Mutating an antibody Fv against the RimO TRAM domain

The target is the TRAM domain of ribosomal protein uS12 methylthiotransferase RimO from Rhodopseudomonas palustris.

Target sequence: KRKVGTRQQVIIDEAGPNGAKGRSKADAPQIDGHVYLSSRRPLRVGELVTAKIDRADAYDLHGTVAG

Starting Fv, with heavy (HC) and light (LC) chains each numbered sequentially: VH: QVQLVQSGAEVKKPGASVKVSCKAFGYLSEDASIHWVRQAPGQGLEWVGWIRLDRGLTRYAQKFQGRVTMTRDTSISTAYMELSRLRSDDTAVYYCARQEAPWQKFLDSWGQGTMVTVSS VL: DIQMTQSPSSVSASVGDRVTIACQASQYVNFLLNWYQQRPGKAPQLLIYKADFLQSGVPSRFSGSGSGTDFTLTINSLQPEDFATYYCQQMFDLPATFGGGTKLEIK

Folding the sequences together gives this model.
């Protein structure tokens, strides 16, 4: 929740045409949460993207890829 | 592809509970979520809540908080919505709909709907 | 909660016409805006997602546009099978709220 509204650098772990699952570079290694990103463009595994965090749930963040 | 098949119509009295099932046939990813959306006769679509199938994590619209419970049984690819303390204004068609992955912010498959009628 | 306002609530048009339906969100929703078509007696079906991407099988006469708070669904060259009610929906935040719907009647 405290990360909502921020921009995060996210490394893509799993990708599809509509977005991806990744991890924030800012998170501590012990944190086992994912960042789910919606995107208008295809993303690639291993890509580092800037994302705006729009919502948080119990363990994970949701955001959109910044252009 | 996935097909969502819902349980049959229900007629209930005020104060009772109803439990609607939504069974998925075909592919359903581990990350998928089921949303529940209702539509009163002649009215628009109203979001009721959501359940993420892998962890059972739920979120409900505030007006249903305390009266709705969403569950799932992943062994039979089935999600459930139970609404308690029914009132006449709960009369509606209840739909389940799939969100295939957490990043796919759209509902790409819908069940056929379950009519729940609440009358004295 | 994010409120979604659709206009008009109903429209009557002829086959071949161009119809435009507007959807306005009370708060910023980026591109996370979907359109659904609901034919009488049937479940809704996804028509457009991410504001302007057509779902598989949807005819090219349908298009979406917009970002942020203001969105539009356009139907070019209206066909008899387009008689339905259209709903926008944001999934930027939960609850994933819908607009009030636009009923399209074919003259």
């Amino acid at each position: 929740k405290r990360k909502v509204g921020t921009r995060q650098q996210v490394i893509i772990d799993e990708a599809g045409p509509n977005g991806a699952k990744g991890r924030s570079k800012a998170d501590a290694p012990q944190i086992d949460g994912h960042v789910y990103l919606s995107s208008r463009r295809p993303l690639r595994v291993g890509e580092l993207v800037t994302a705006k965090i729009d919502r948080a749930d119990a363990y994970d963040l949701h955001g959109t890829v910044a252009g | 592809q996935v097909q969502l098949v819902q349980s049959g119509a229900e007629v209930k009295k005020p104060g009772a509970s109803v439990k609607v099932s939504c069974k998925a046939f075909g592919y359903l990813s581990e990350d998928a979520s089921i949303h529940w959306v209702r539509q009163a006769p002649g009215q628009g679509l109203e979001w009721v809540g959501w359940i993420r199938l892998d962890r059972g994590l739920t979120r409900y619209a505030q007006k249903f908080q305390g009266r709705v419970t969403m569950t799932r049984d992943t062994s039979i690819s089935t999600a459930y919505m139970e609404l308690s303390r029914l009132r006449s204004d709960d009369t509606a068609v209840y739909y389940c709909a799939r969100q295939e992955a957490p990043w796919q912010k759209f509902l790409d498959s819908w069940g056929q709907g379950t009519m729940v009628t609440v009358s004295s | 909660d994010i409120q979604m306002t659709q206009s008009p609530s109903s429209v009557s048009a002829s086959v071949g016409d161009r119809v435009t339906i507007a959807c306005q969100a009370s708060q910023y929703v980026n591109f996370l805006l979907n359109w659904y078509q609901q034919r009488p007696g049937k479940a809704p079906q996804l028509l457009i997602y991410k504001a302007d991407f057509l779902q598989s099988g949807v005819p090219s006469r349908f298009s979406g546009s917009g970002s942020g708070t203001d969105f539009t669904l356009t139907i070019n060259s209206l066909q008899p099978e387009d008689f339905a009610t259209y709903y926008c929906q944001q999934m930027f935040d939960l609850p994933a709220t819908f607009g009030g719907g636009t009923k399209l009647e074919i003259k």

All structures here are predicted, and the binding outcomes are computed from them rather than measured.

1. HC R55F, in CDR-H2, is predicted to leave binding about the same, so the starting Fv remains the working design. HC Arg55 lies against target Tyr59 and forms a salt bridge with target Asp60, while phenylalanine makes no lasting contact. Losing both interactions at no apparent cost suggests that they contribute little.

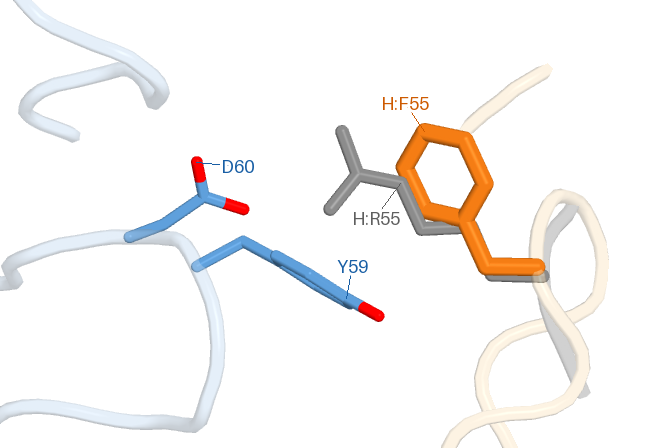
HC R55F beside target Tyr59 and Asp60, with the old side chain gray, the new one orange and target residues blue. These views use one predicted model apiece and draw its polar contacts as dashes; a bond that most other predictions lack is treated as absent in the text.

2. LC D52W, in CDR-L2, is predicted to impair binding and is dropped. The aspartate pairs with target Arg40. With tryptophan the Fv docks differently, and the ring rests on the target stretch from Gly16 to Gly19. The charge pair may help set the original pose, though the added bulk could also explain the shift.

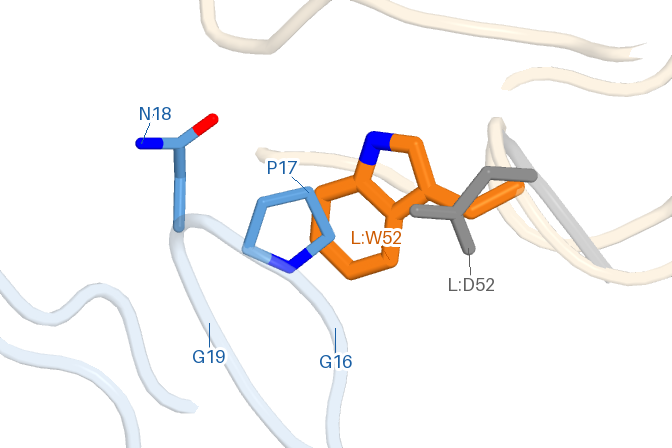
LC D52W near target Gly16, Pro17, Asn18 and Gly19, with the old binder laid onto the new pose.

3. LC F92L, in CDR-L3, is predicted to improve binding and enters the working design. Both side chains touch target Asp54, and HC Lys105 now also leans on target His62. Perhaps the smaller leucine lets the neighboring loops settle more closely.

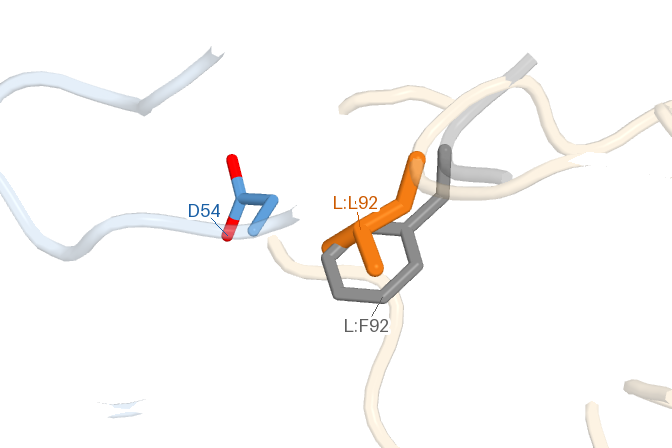
LC F92L next to target Asp54.

4. Together, HC R55I, HC P102I and LC Y49S are predicted to impair binding, and none is kept. HC Ile55 retains target Tyr59 but cannot pair with Asp60, and framework residue LC Ser49 loses a faint contact with target Asn18. In CDR-H3, Ile102 meets target Tyr36 as proline does, but HC Arg52 no longer touches or hydrogen bonds to that tyrosine. Disruption there is a plausible cause, although no mutation is isolated.

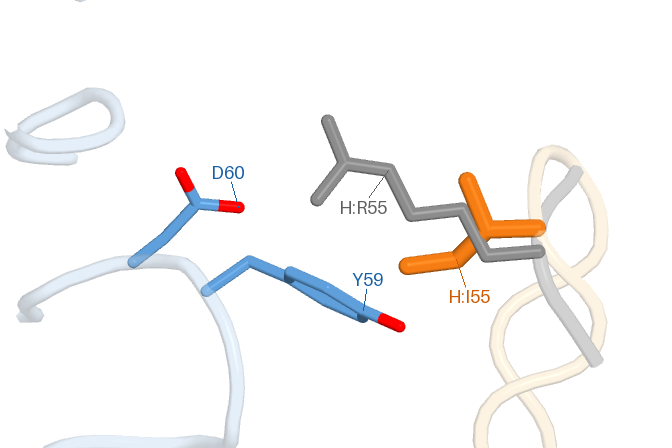
HC R55I with target Tyr59 and Asp60.

5. With HC F106Y, in CDR-H3, the prediction is impaired binding, so phenylalanine stays. A hydrogen bond to target Asn18 replaces the ring's packing against it, while LC Lys50 also fits less closely against Asn18 and HC Arg55 loses its salt bridge. A hydroxyl must shed water to bond at an interface, so the exchange may not repay the lost packing.

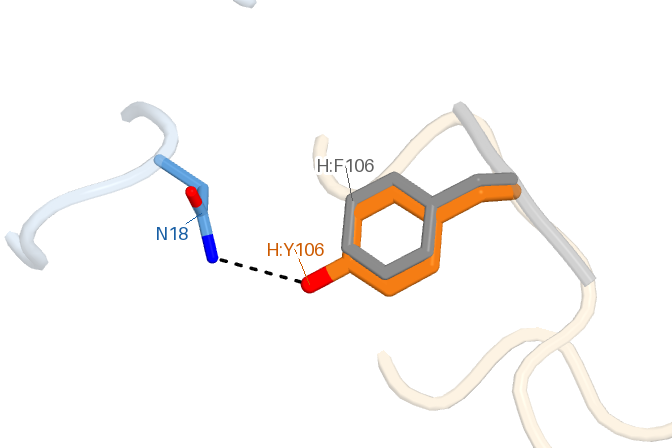
HC F106Y beside target Asn18.

6. LC L92K is predicted to impair binding slightly, and the working design keeps leucine. Lysine touches target Asp54 just as leucine does, but forms no salt bridge despite the opposite charge. The bridge from HC Arg55 to target Asp60 also disappears. Since trial 1 tolerates that loss, an unpaired charge at the interface may be the better explanation.

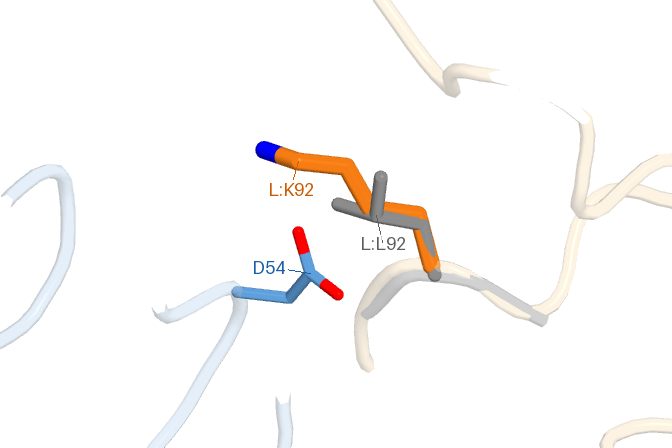
LC L92K alongside target Asp54.

7. HC L57I, in CDR-H2, leaves predicted binding essentially unchanged and is not adopted. The side chain's contact moves from target Asp57 to Tyr59, and LC Tyr28 gains a hydrogen bond to the backbone of target Gly67. This target loop seems to accept either isomer.

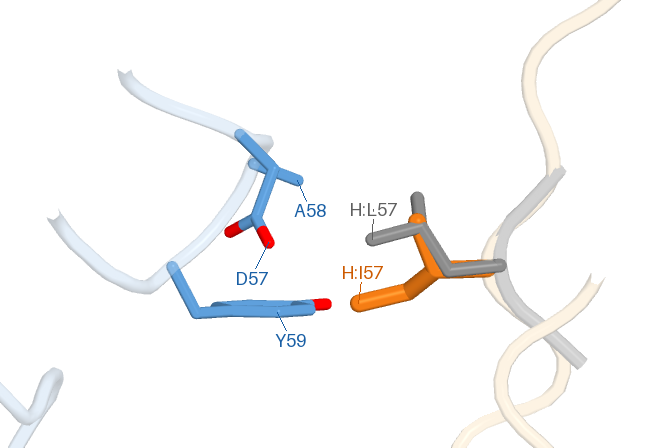
HC L57I near target Asp57, Ala58 and Tyr59.

8. The combination of HC K105P, LC L92F and LC D93S is predicted to impair binding severely and is discarded. HC Lys105, although close to the like charge of target Arg55, touches and hydrogen bonds to target His62. Proline contacts target Ser38 instead, cannot donate that bond and may reshape CDR-H3. LC Phe92 still meets target Asp54 but reverses the favorable change of trial 3, and either residue at LC 93 only grazes target Arg55. HC Arg52 also loses packing with target Tyr36, as does LC Leu32 with target Thr64. The proline is a reasonable suspect, but its share is unknown.

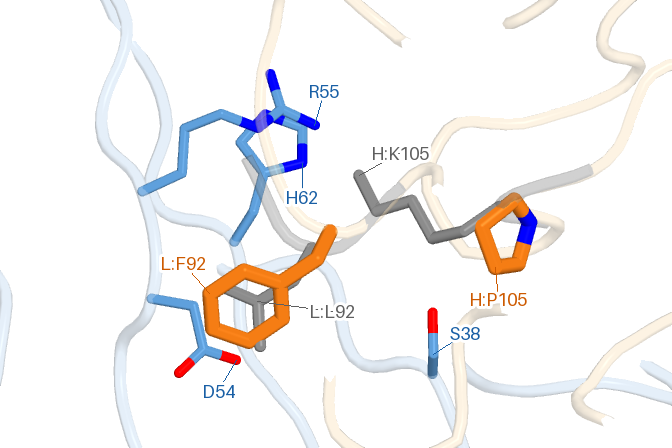
HC K105P and LC L92F among target Ser38, Asp54, Arg55 and His62.

9. HC L57Y, HC W103H and LC F31Y jointly cause a large predicted impairment, so the working design stands. HC Tyr57 shifts from target Asp57 to Ala58 and Tyr59. HC His103 keeps the backbone hydrogen bond to target Ser38, but its smaller ring misses Ala20. In CDR-L1, Tyr31 bonds to the target backbone at Ser38 and Ser39 while giving up Thr64. HC Arg52, HC Arg55 and LC Lys50 lose packing too. The poorer fit probably outweighs the new bonds, though no single mutation can be blamed.

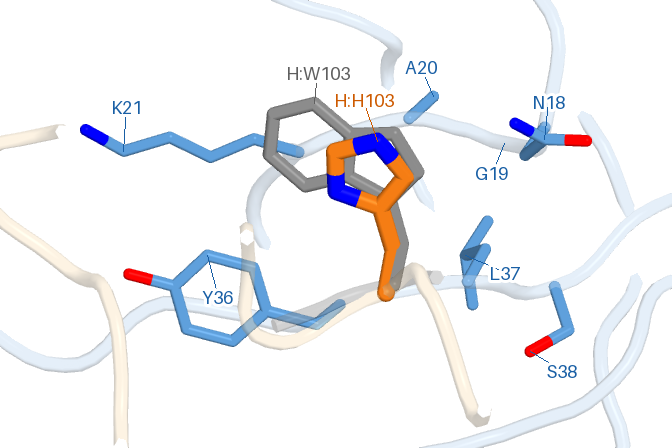
HC W103H with target Asn18 to Lys21 and Tyr36 to Ser38.

10. Combining HC L57R, LC N30Y and LC F53A is predicted to impair binding greatly, and all are dropped. HC Arg57 leaves target Asp57 and takes over Tyr59 and Asp60 from HC Arg55. LC Tyr30 still touches target Thr64 but moves its hydrogen bond from there to Lys52. LC Ala53 cannot reach target Arg40 as phenylalanine does, and HC Lys105 loses packing with target His62. Gains elsewhere, including a salt bridge from HC Arg59 to target Asp57, apparently fail to compensate.

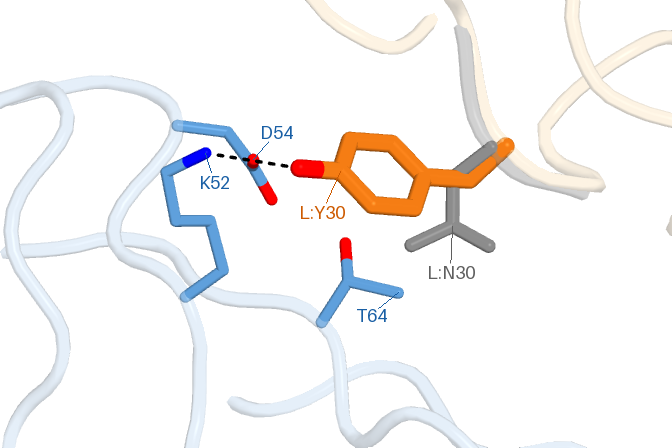
LC N30Y near target Lys52, Asp54 and Thr64.

11. HC D31E, in CDR-H1, is predicted to improve binding slightly and is carried forward. Aspartate has no stable contact, whereas glutamate, one methylene longer, forms a salt bridge with target Lys21 and a hydrogen bond with target Tyr36. It also approaches the negative charge of target Glu14, which may limit the benefit.

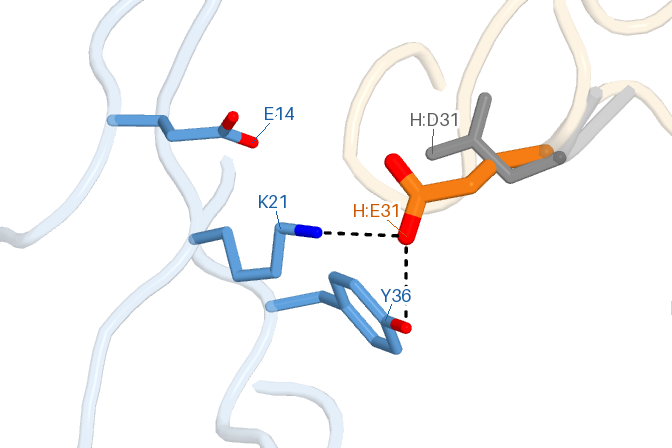
HC D31E with target Glu14, Lys21 and Tyr36.

12. LC F53Q, in CDR-L2, is predicted to impair binding and is set aside. Phenylalanine rests against target Arg40, while glutamine finds no consistent partner. The design fares worse even though HC Trp103 and Gln104 gain hydrogen bonds to the backbone of target Pro17, and HC Arg59 pairs with target Asp57. Aromatic rings suit arginine's flat, charged group, so losing this contact probably matters, and may also contribute in trial 10.

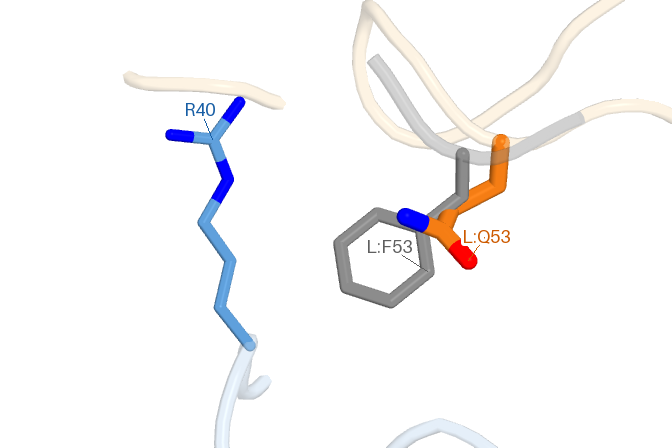
LC F53Q beside target Arg40.

13. For HC P102W, the prediction is strongly impaired binding, and proline stays. Tryptophan keeps the contact with target Tyr36 and adds Lys21, but HC Glu31 loses its hydrogen bond to Tyr36 and HC Arg52 stops lying against that ring. Isoleucine in trial 4 accompanies a similar disturbance, suggesting that larger residues crowd this spot or that CDR-H3 needs proline's rigidity.

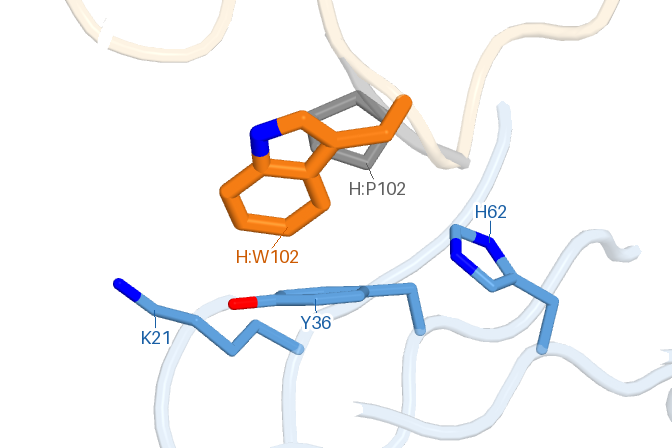
HC P102W among target Lys21, Tyr36 and His62.

14. Together, HC L57I, HC F106Y and LC K50H are predicted to improve binding slightly, and all join the working design. HC Ile57 again moves from target Asp57 to Tyr59, and HC Tyr106 trades packing for a hydrogen bond to target Asn18. LC His50 gives up lysine's contacts with target Asn18 and Ser39, and makes a backbone hydrogen bond to Arg40. HC Trp103 leaves target Lys21 and, along with HC Gln104, bonds to the backbone of target Pro17. Alone, L57I is neutral and F106Y unfavorable, so removing the lysine may free target Asn18 for the tyrosine. That remains an inference, since K50H is untested alone and the background now includes HC Glu31.

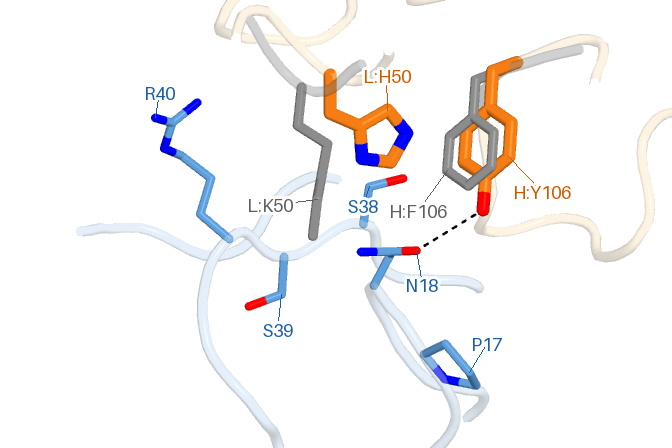
LC K50H and HC F106Y with target Pro17, Asn18 and Ser38 to Arg40.

15. HC W103F is predicted to impair binding, so tryptophan is retained. Phenylalanine still covers target Gly19, Ala20, Tyr36 and Leu37, keeps the backbone bond to Ser38 and adds Gly16. However, it has no ring NH, and the hydrogen bond to target Pro17 disappears. HC Arg52 also loses packing with target Tyr36, and HC Ile57 slips from target Tyr59 to Asp57. Both the size of the indole and its donor probably count.

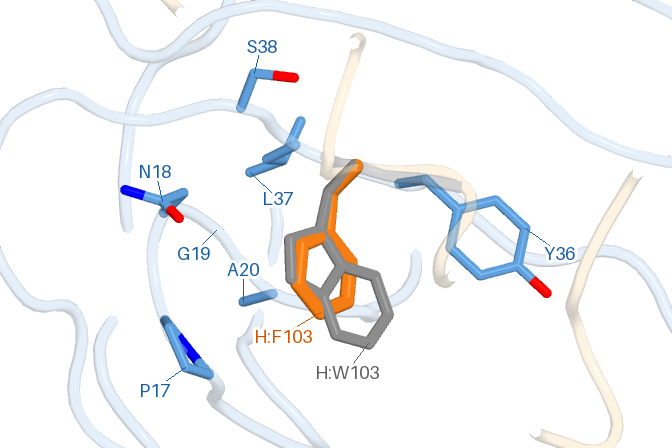
HC W103F against target Pro17 to Ala20 and Tyr36 to Ser38.

The best design overall comes from trial 14 and carries HC D31E, L57I and F106Y with LC K50H and F92L. It is predicted to bind far better than the starting Fv, and its interface is modelled with confidence.

Final sequence: VH: QVQLVQSGAEVKKPGASVKVSCKAFGYLSEEASIHWVRQAPGQGLEWVGWIRLDRGITRYAQKFQGRVTMTRDTSISTAYMELSRLRSDDTAVYYCARQEAPWQKYLDSWGQGTMVTVSS VL: DIQMTQSPSSVSASVGDRVTIACQASQYVNFLLNWYQQRPGKAPQLLIYHADFLQSGVPSRFSGSGSGTDFTLTINSLQPEDFATYYCQQMLDLPATFGGGTKLEIK

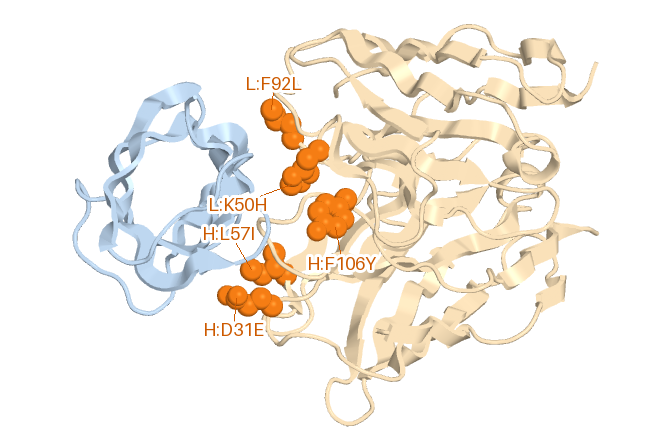
The whole final complex, with the target pale blue, the binder pale orange and side chains that differ from the start as orange spheres.

Against this target, the predictions favor a tryptophan at HC 103, spanning target Gly19, Ala20, Tyr36 and Leu37 and bonding to Pro17 and Ser38. Around target Tyr36 they favor a compact HC Pro102, an undisturbed HC Arg52 and an acid at HC 31 long enough to reach target Lys21. HC Lys105 looks worth keeping for its bond to target His62, although it is only changed in combination. HC Tyr106 at target Asn18 is favored only alongside LC His50 and HC Ile57.

On the light chain, the preferred arrangement flanks target Arg40 with an acid at LC 52 and an aromatic ring at LC 53, and keeps LC Asn30 and Phe31 against target Thr64. Beside target Asp54, leucine at LC 92 fares better than phenylalanine or lysine.

HC 55 and 57 appear more forgiving. The changes to avoid are added bulk at HC 102 or LC 52, a smaller ring at HC 103 and removal of either of those partners of target Arg40. In these predictions, extra hydrogen bonds and salt bridges often fail to make up for lost packing at the main contacts.